# Minibinder mutations against a jacalin-type lectin domain

The target is a jacalin-type lectin domain-containing protein from Apioideae.

Target sequence: MFKVGPAAKASGSVWDEKGKSEIAQIYIGVYENRFKFIQFLNVENGTTLATSKILGLPCEGGCTFFNTVTLDYPSELITGVSGWYQDHNGSKYLRSISFHTNKTTHGPFNASPVNKGLEQIEFNYQVGSKFHGFFGTYLQNGVESIGIYSKPMEKLTEIVKKT

Starting binder: MEEFDITIKNKLPPNAKPSILRAVLKGFDFIIEFIFSNLSIFLDAEDPEFTLKFYQRGDRLYFKLIAKYKEGDKEKEEEFKEKSIKID

Predicted complex (target, then binder):
Amino acid sequence: MFKVGPAAKASGSVWDEKGKSEIAQIYIGVYENRFKFIQFLNVENGTTLATSKILGLPCEGGCTFFNTVTLDYPSELITGVSGWYQDHNGSKYLRSISFHTNKTTHGPFNASPVNKGLEQIEFNYQVGSKFHGFFGTYLQNGVESIGIYSKPMEKLTEIVKKT
Amino acid sequence: MEEFDITIKNKLPPNAKPSILRAVLKGFDFIIEFIFSNLSIFLDAEDPEFTLKFYQRGDRLYFKLIAKYKEGDKEKEEEFKEKSIKID
């Protein structure tokens, strides 16, 4: 099991969805040009739909934008995540995010219009069929960073057991 | 704002057809958007617990949200208006 991302240092509170490899929906809250939170609807043991915690802060007075990503579960699987974040005066914040699957790309979801004059740091983390959950950080003003877990290739002996 | 979590957990129907699963996910989409649009209802709530119930009648999936929470020492249970969607 190994992590892919984030490329830049992150200082926020850590959230960790390690092992949550089956996702049915993703909820994204935006307020005042910031991603406030991400939340996942996970499938547990192939039998139970269960939400993660709110990964970030809720939009207490309502979100400027609220986005729901619905995957065609179980055939549509996460294969990666990409987007942009900015480093501004020691603070980081996510500016754009796309979720990649074996069927399509969901997004980009943008927290604001194209921002001029600020440095944006691109990320593109792809893990293919080895997706094993997301992780990330958030600050008082919203989502800071996101990364992805990759699972090692399965051993041949496990494959042979399924005749 | 203090830490605030919204958690929903539901059993899937055994051997659900893809059309049923898509309808269930549309129900989750509606309910989650409803909850986040109406957070002020729960501003004073302690230990909110949400139950999302689904049932099928004909070619429609019906669903409703039940919220249990505390206000002071009193336990409250609220049932929100039932909705339905067509199963494709």
């Amino acid at each position: 099991m190994f992590k892919v991302g984030p490329a830049a240092k992150a200082s926020g509170s850590v959230w960790d969805e390690k092992g949550k490899s089956e996702i049915a929906q993703i909820y994204i809250g935006v307020y005042e040009n910031r991603f406030k939170f991400i939340q996942f609807l996970n499938v547990e043991n192939g039998t139970t739909l269960a939400t993660s915690k709110i990964l970030g802060l809720p939009c207490e007075g309502g979100c400027t934008f609220f986005n729901t990503v619905t995957l065609d579960y179980p055939s549509e699987l996460i294969t990666g995540v990409s987007g942009w974040y900015q480093d501004h005066n020691g603070s980081k914040y996510l500016r754009s995010i796309s979720f990649h699957t074996n069927k399509t790309t969901h997004g980009p979801f943008n927290a604001s219009p194209v921002n001029k004059g600020l440095e944006q740091i691109e990320f593109n983390y792809q893990v293919g069929s080895k997706f094993h959950g997301f992780f990330g950080t958030y600050l008082q003003n919203g989502v800071e960073s996101i990364g992805i877990y990759s699972k090692p290739m399965e051993k041949l002996t496990e494959i042979v057991k399924k005749t | 704002m203090e830490e605030f979590d919204i958690t929903i957990k539901n059993k899937l129907p055994p051997n659900a057809k893809p059309s049923i699963l898509r309808a269930v996910l549309k129900g989750f989409d509606f309910i989650i958007e409803f909850i986040f649009s109406n957070l002020s209802i729960f501003l004073d709530a302690e230990d909110p617990e949400f139950t999302l119930k689904f049932y099928q009648r004909g070619d429609r999936l019906y669903f409703k949200l039940i919220a249990k929470y505390k206000e002071g020492d009193k336990e409250k249970e609220e049932e929100f208006k039932e909705k339905s969607i067509k199963i494709d």

Every verdict on binding, like every structure, is computed rather than measured.

## Round 1: E33Q

The E33Q variant is predicted to bind far more tightly than the starting baseline. This residue in the binder's helix rests against target F66 both before and after, so the contacts don't explain the gain. A neutral amide may be easier to bury beside an aromatic ring than a carboxylate. E33Q carries forward.

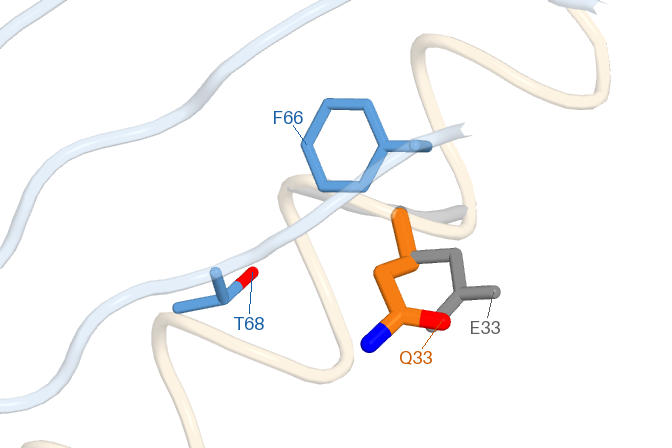
E33Q beside target F66 and T68, with the old side chain in gray, the new one in orange and target residues in blue. Here and below, any dashes link polar atoms that lie close in one sampled model; the description keeps to bonds found in a majority of the models.

## Round 2: N10A+L39Y

The N10A+L39Y variant is expected to bind more tightly than the baseline. Binder A10 keeps the strand's backbone hydrogen bond to target L49, and helix residue Y39 lies against target P58, as leucine did. Aromatic rings stack well on proline, but neither mutation can be credited alone. Binder I8 gains packing on target T51, while binder K9 loses its salt bridge to target E44. Both mutations join the baseline.

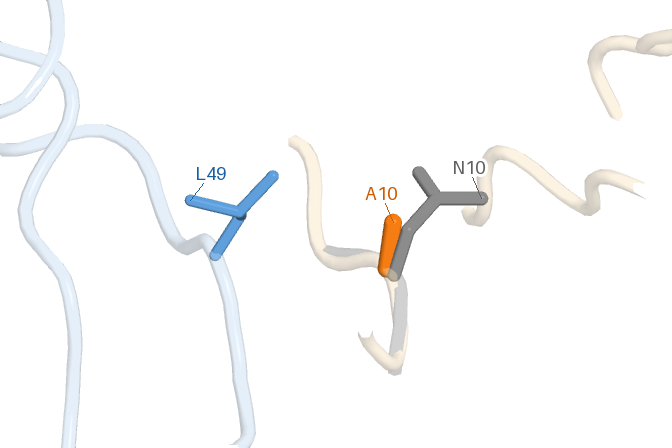
N10A beside target L49.

## Round 3: E3P+I32N

With E3P+I32N, the binder likely ranks below the baseline in predicted binding. In the binder's opening loop, P3 finds target L57, where glutamate had no steady partner. On the helix, I32 lay against target Y27 and F66; N32 hydrogen-bonds to Y27 but leaves F66. Losing nonpolar cover over these rings could be the cost, though the proline may contribute. The baseline stays.

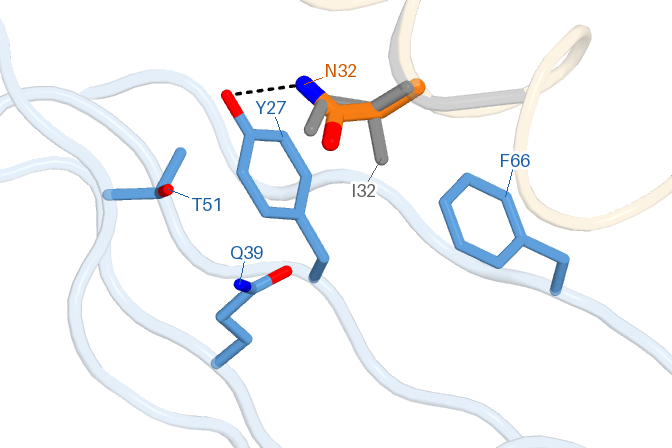
I32N with target Y27, Q39, T51 and F66.

## Round 4: A10V+Y39Q

Given A10V+Y39Q, predicted binding drops. Binder V10 preserves the backbone bond to target L49. Binder residue 39, however, gives up target P58 and only grazes the loop from C59 to C63, which suggests the ring was useful. Binder K9 regains its salt bridge without rescuing the design, and neither mutation is kept.

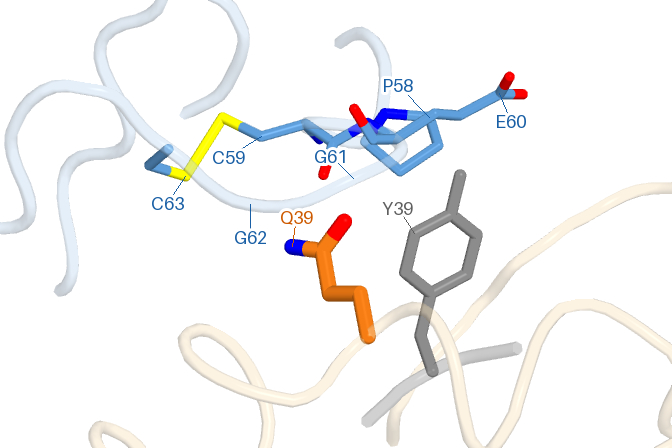
Y39Q beside target residues P58 through C63.

## Round 5: T7Q+L12I

With T7Q+L12I, the modelled complex seems about as tightly bound as the baseline. On the binder's strand, Q7 hydrogen-bonds to the backbone of target T51, which threonine only brushed. In the following loop, I12 repeats leucine's backbone bond to target T47 and its packing against T47 and L49. The extra bond brings no evident benefit, and the baseline stands.

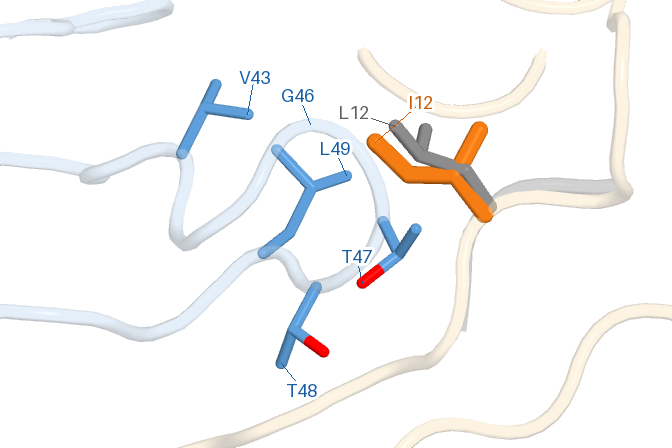
L12I with target V43, G46, T47, T48 and L49.

## Round 6: F4I+F28L+Y39K

The model suggests that F4I+F28L+Y39K leaves affinity far lower than before. Three binder rings disappear together. I4 hardly reaches target P58, K39 leaves it altogether, and helix residue L28 meets target Q25 instead of the hydrophobic L41 and L49. Lost nonpolar packing is a plausible cause, although the blame cannot be divided. All three mutations are dropped.

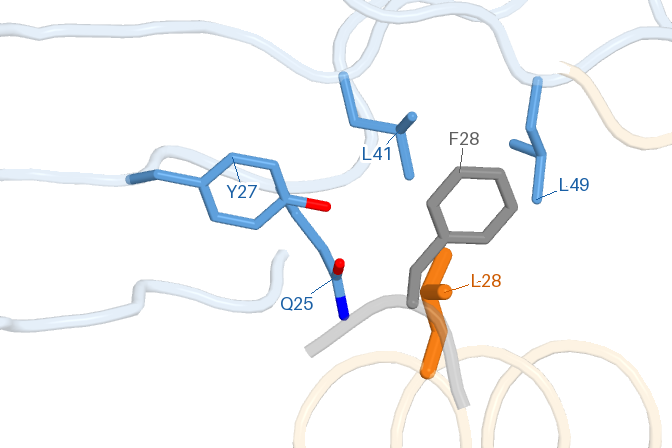
F28L with target Q25, Y27, L41 and L49.

## Round 7: D5L+L12P+Y39N

The D5L+L12P+Y39N variant is predicted to bind far more weakly than the baseline. The model cannot place it reliably, so its contacts are unknown. In the baseline, binder D5 hydrogen-bonds to the backbone of target I54, L12 pairs with target T47, and Y39 covers target P58. Leucine lacks a polar side chain, proline lacks a backbone NH, and asparagine lacks a ring, so all three contacts could suffer. Nothing carries forward.

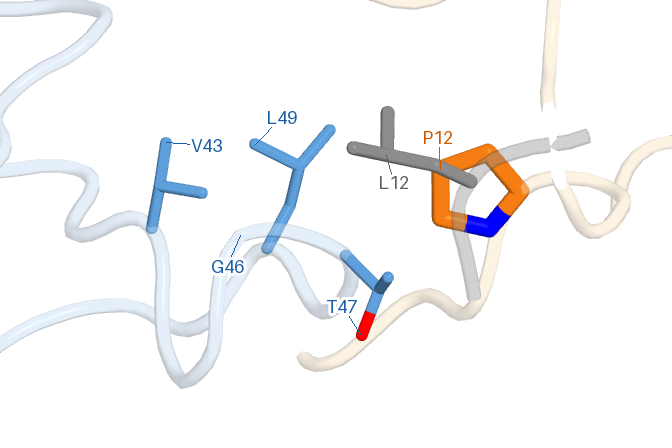
L12P with target V43, G46, T47 and L49.

## Round 8: L25H+F28Y

The L25H+F28Y variant is expected to bind far less tightly than the baseline, and again the predicted placement is too uncertain to read. Binder L25 ordinarily nestles against target A24, Q25 and T70, with F28 one helical turn away against target L41 and L49. Both mutations add polar atoms to this patch, where burying them may be costly. The baseline is unchanged.

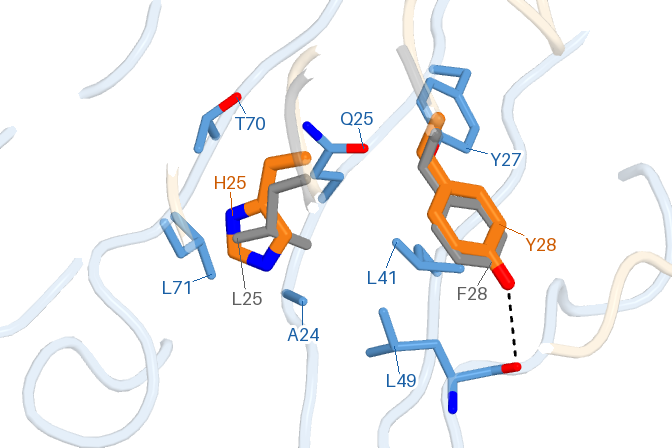
L25H+F28Y with target A24, Q25, Y27, L41, L49, T70 and L71.

## Round 9: V24I+L25M

With V24I+L25M, the binder likely falls below the baseline in predicted binding. Binder I24 only skims target L49, as valine did. Binder M25 keeps all of leucine's contacts and also reaches L49. The contacts therefore don't account for the decline, though methionine's flexibility could carry a cost. Neither mutation is kept.

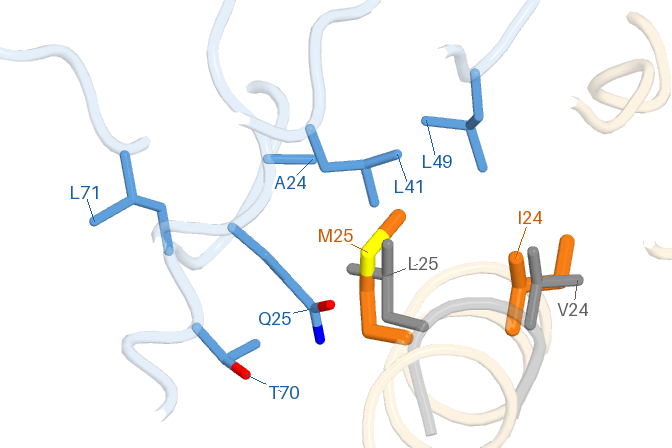
V24I+L25M with target A24, Q25, L41, L49, T70 and L71.

## Round 10: I32K

Given I32K, computed binding drops. Binder K32 still lies against target Y27 and F66 and adds a hydrogen bond to target Q39, while binder I8 loses its packing on target T51. As in round 3, a polar residue here gains a bond in a design that fares worse, suggesting that this aromatic patch prefers a nonpolar partner. I32 stays.

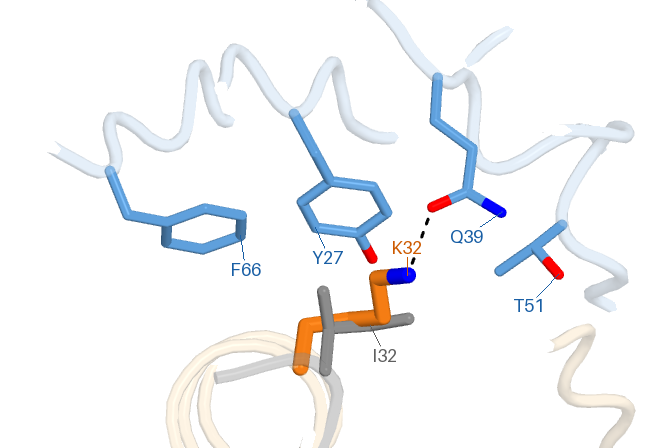
I32K with target Y27, Q39, T51 and F66.

## Round 11: I8N

With I8N, the modelled complex seems far more loosely bound. Binder N8 retains the backbone hydrogen bonds to target T51 but no longer packs against it. Binder D5, L12 and L25 each lose a contact too, while M1 picks up target Y138, L139 and Q140. Isoleucine, which is hydrophobic and favors strands, may help seat this whole segment. I8 stays.

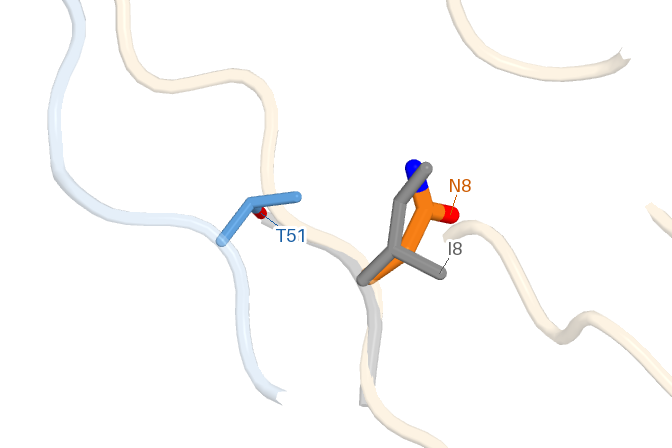
I8N beside target T51.

## Round 12: L25K

The model suggests that L25K leaves affinity far lower than before. Binder K25 gains a hydrogen bond to the backbone of target L71 but loses target A24, and binder F36 slips off target F66. One bond probably cannot repay the cost of partly burying a charge. The baseline keeps L25.

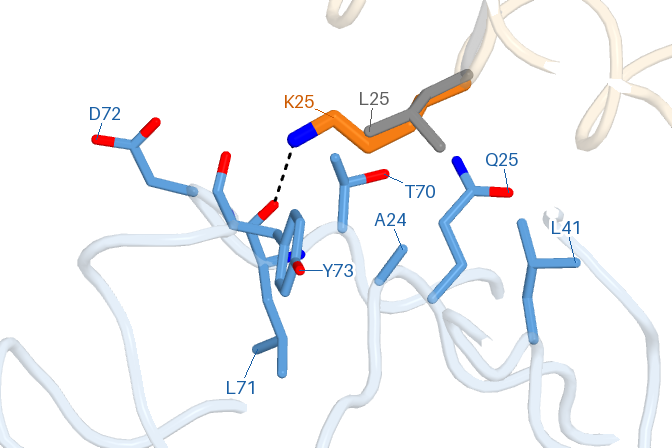
L25K with target A24, Q25, L41, T70, L71, D72 and Y73.

## Round 13: K9E+L25M

The K9E+L25M variant is predicted to bind more weakly than the baseline. On the binder's strand, E9 keeps target A50 and adds T48, but it brings a negative charge where lysine sometimes pairs with target E44. Binder M25 loses target T70 this time. Methionine now appears in two weaker designs, though never alone. Both mutations are dropped.

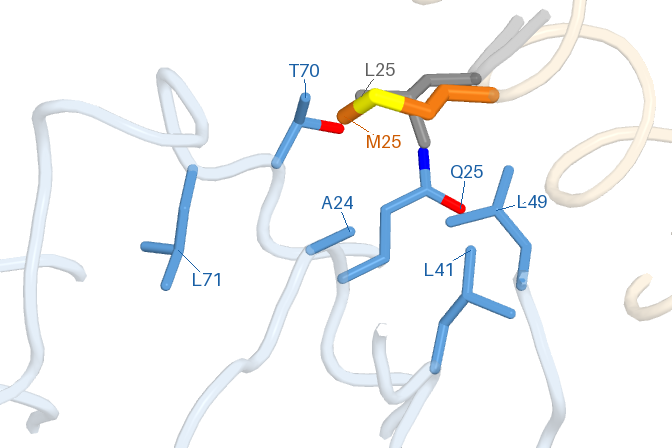
L25M with target A24, Q25, L41, L49, T70 and L71.

## Round 14: D5S+A10M+L21W

The D5S+A10M+L21W variant is expected to bind less tightly than the baseline. On the binder's helix, W21 spreads over target V43, T47, L49 and Y73, where leucine only grazed Y73. Binder M10 keeps its backbone bond, but S5 loses both target K53 and the hydrogen bond to I54. That loss may outweigh the added surface, or tryptophan may crowd binder L12, which stops packing on target T47. The baseline holds.

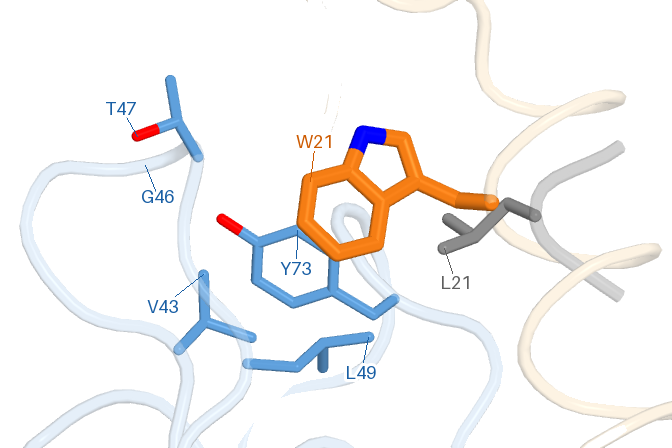
L21W with target V43, G46, T47, L49 and Y73.

## Round 15: D5N+I6P+F36H

With D5N+I6P+F36H, the binder likely ranks above the baseline in predicted binding. Binder N5 preserves aspartate's contacts with target K53 and I54. P6 still packs against I54 and keeps its backbone bond to target Q39, perhaps stiffening the loop. On the helix, H36 gives up I54 but stays against target F37 and F66 and adds a hydrogen bond to Q39. Binder T7 also reaches K53. The individual contributions are unresolved, and all three mutations join the baseline.

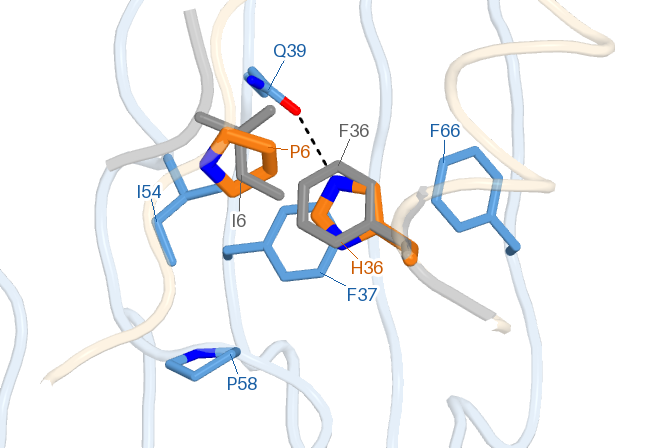
I6P+F36H with target F37, Q39, I54, P58 and F66.

## Round 16: N5T+F28L

Given N5T+F28L, predicted binding drops. Binder T5 keeps the hydrogen bond to target I54, and L28 still meets target L41 and L49. Only binder L25 loses a partner, target A24, so the contacts explain little. Leucine may fill the space less well than phenylalanine, which would also fit round 6. The baseline stays.

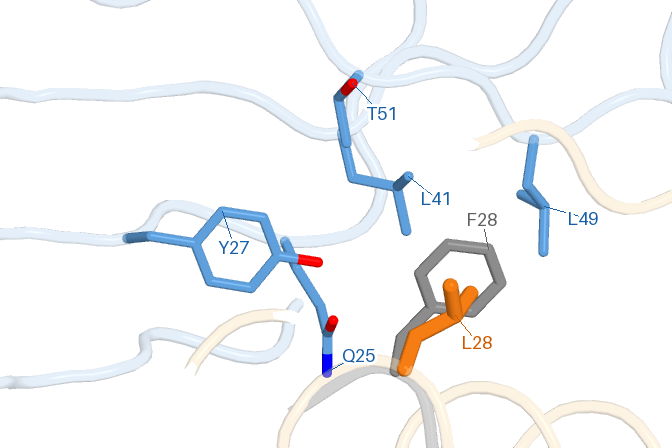
F28L with target Q25, Y27, L41, L49 and T51.

## Round 17: A10L+D29N

With A10L+D29N, the modelled complex seems about as tightly bound as the baseline. Binder L10 maintains the backbone bond to target L49, and helix residue N29 hydrogen-bonds to target T68 just as aspartate did. That bond apparently needs no charge. Neighboring contacts shift without a net effect, and neither mutation is adopted.

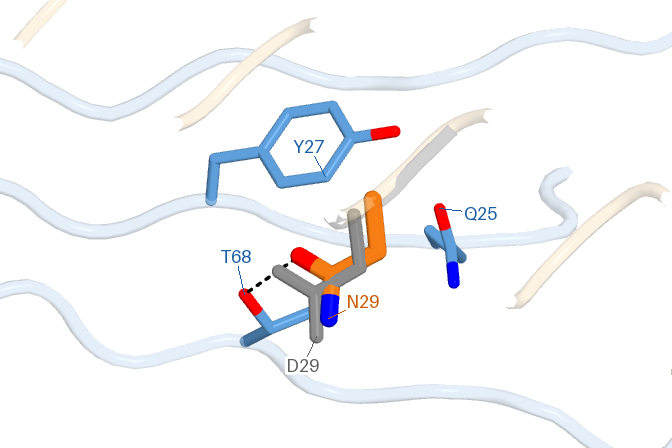
D29N with target Q25, Y27 and T68.

## The best design

The round 15 design, D5N+I6P+N10A+E33Q+F36H+L39Y, ranks highest. It has a confidently modelled interface and is predicted to bind far more tightly than the start.

Final binder: MEEFNPTIKAKLPPNAKPSILRAVLKGFDFIIQFIHSNYSIFLDAEDPEFTLKFYQRGDRLYFKLIAKYKEGDKEKEEEFKEKSIKID

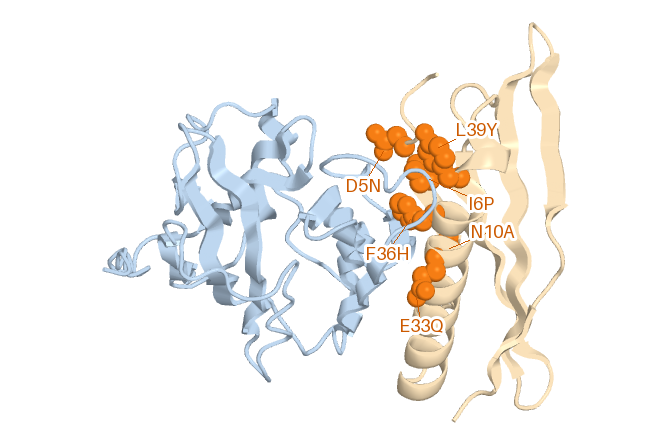
The final complex, with the target in pale blue, the binder in pale orange and side chains that differ from the start as orange spheres.

## What the target wants

The predictions favor a binder that pairs its backbone with target T47, L49 and T51 through residues 12, 10 and 8, and lays a helix across the adjacent sheet. Single mutations give the firmest guidance: keep nonpolar I8, L25 and I32, and choose neutral glutamine over glutamate at 33, beside target F66.

Combined mutations suggest keeping binder F28 against target L41 and L49, and aromatic rings at 4 and 39 around target P58. They also favor N5, P6 and H36 as a set near target I54 and Q39. Binder position 10 appears to accept alanine or leucine, 12 leucine or isoleucine, and 29 aspartate or asparagine.

The predictions argue against polar or charged replacements at binder 8, 25 and 32, even when they add a hydrogen bond. Removing the rings at 4, 28 and 39 also looks risky, as does proline at 12, and extra contacts alone do not reliably improve predicted binding.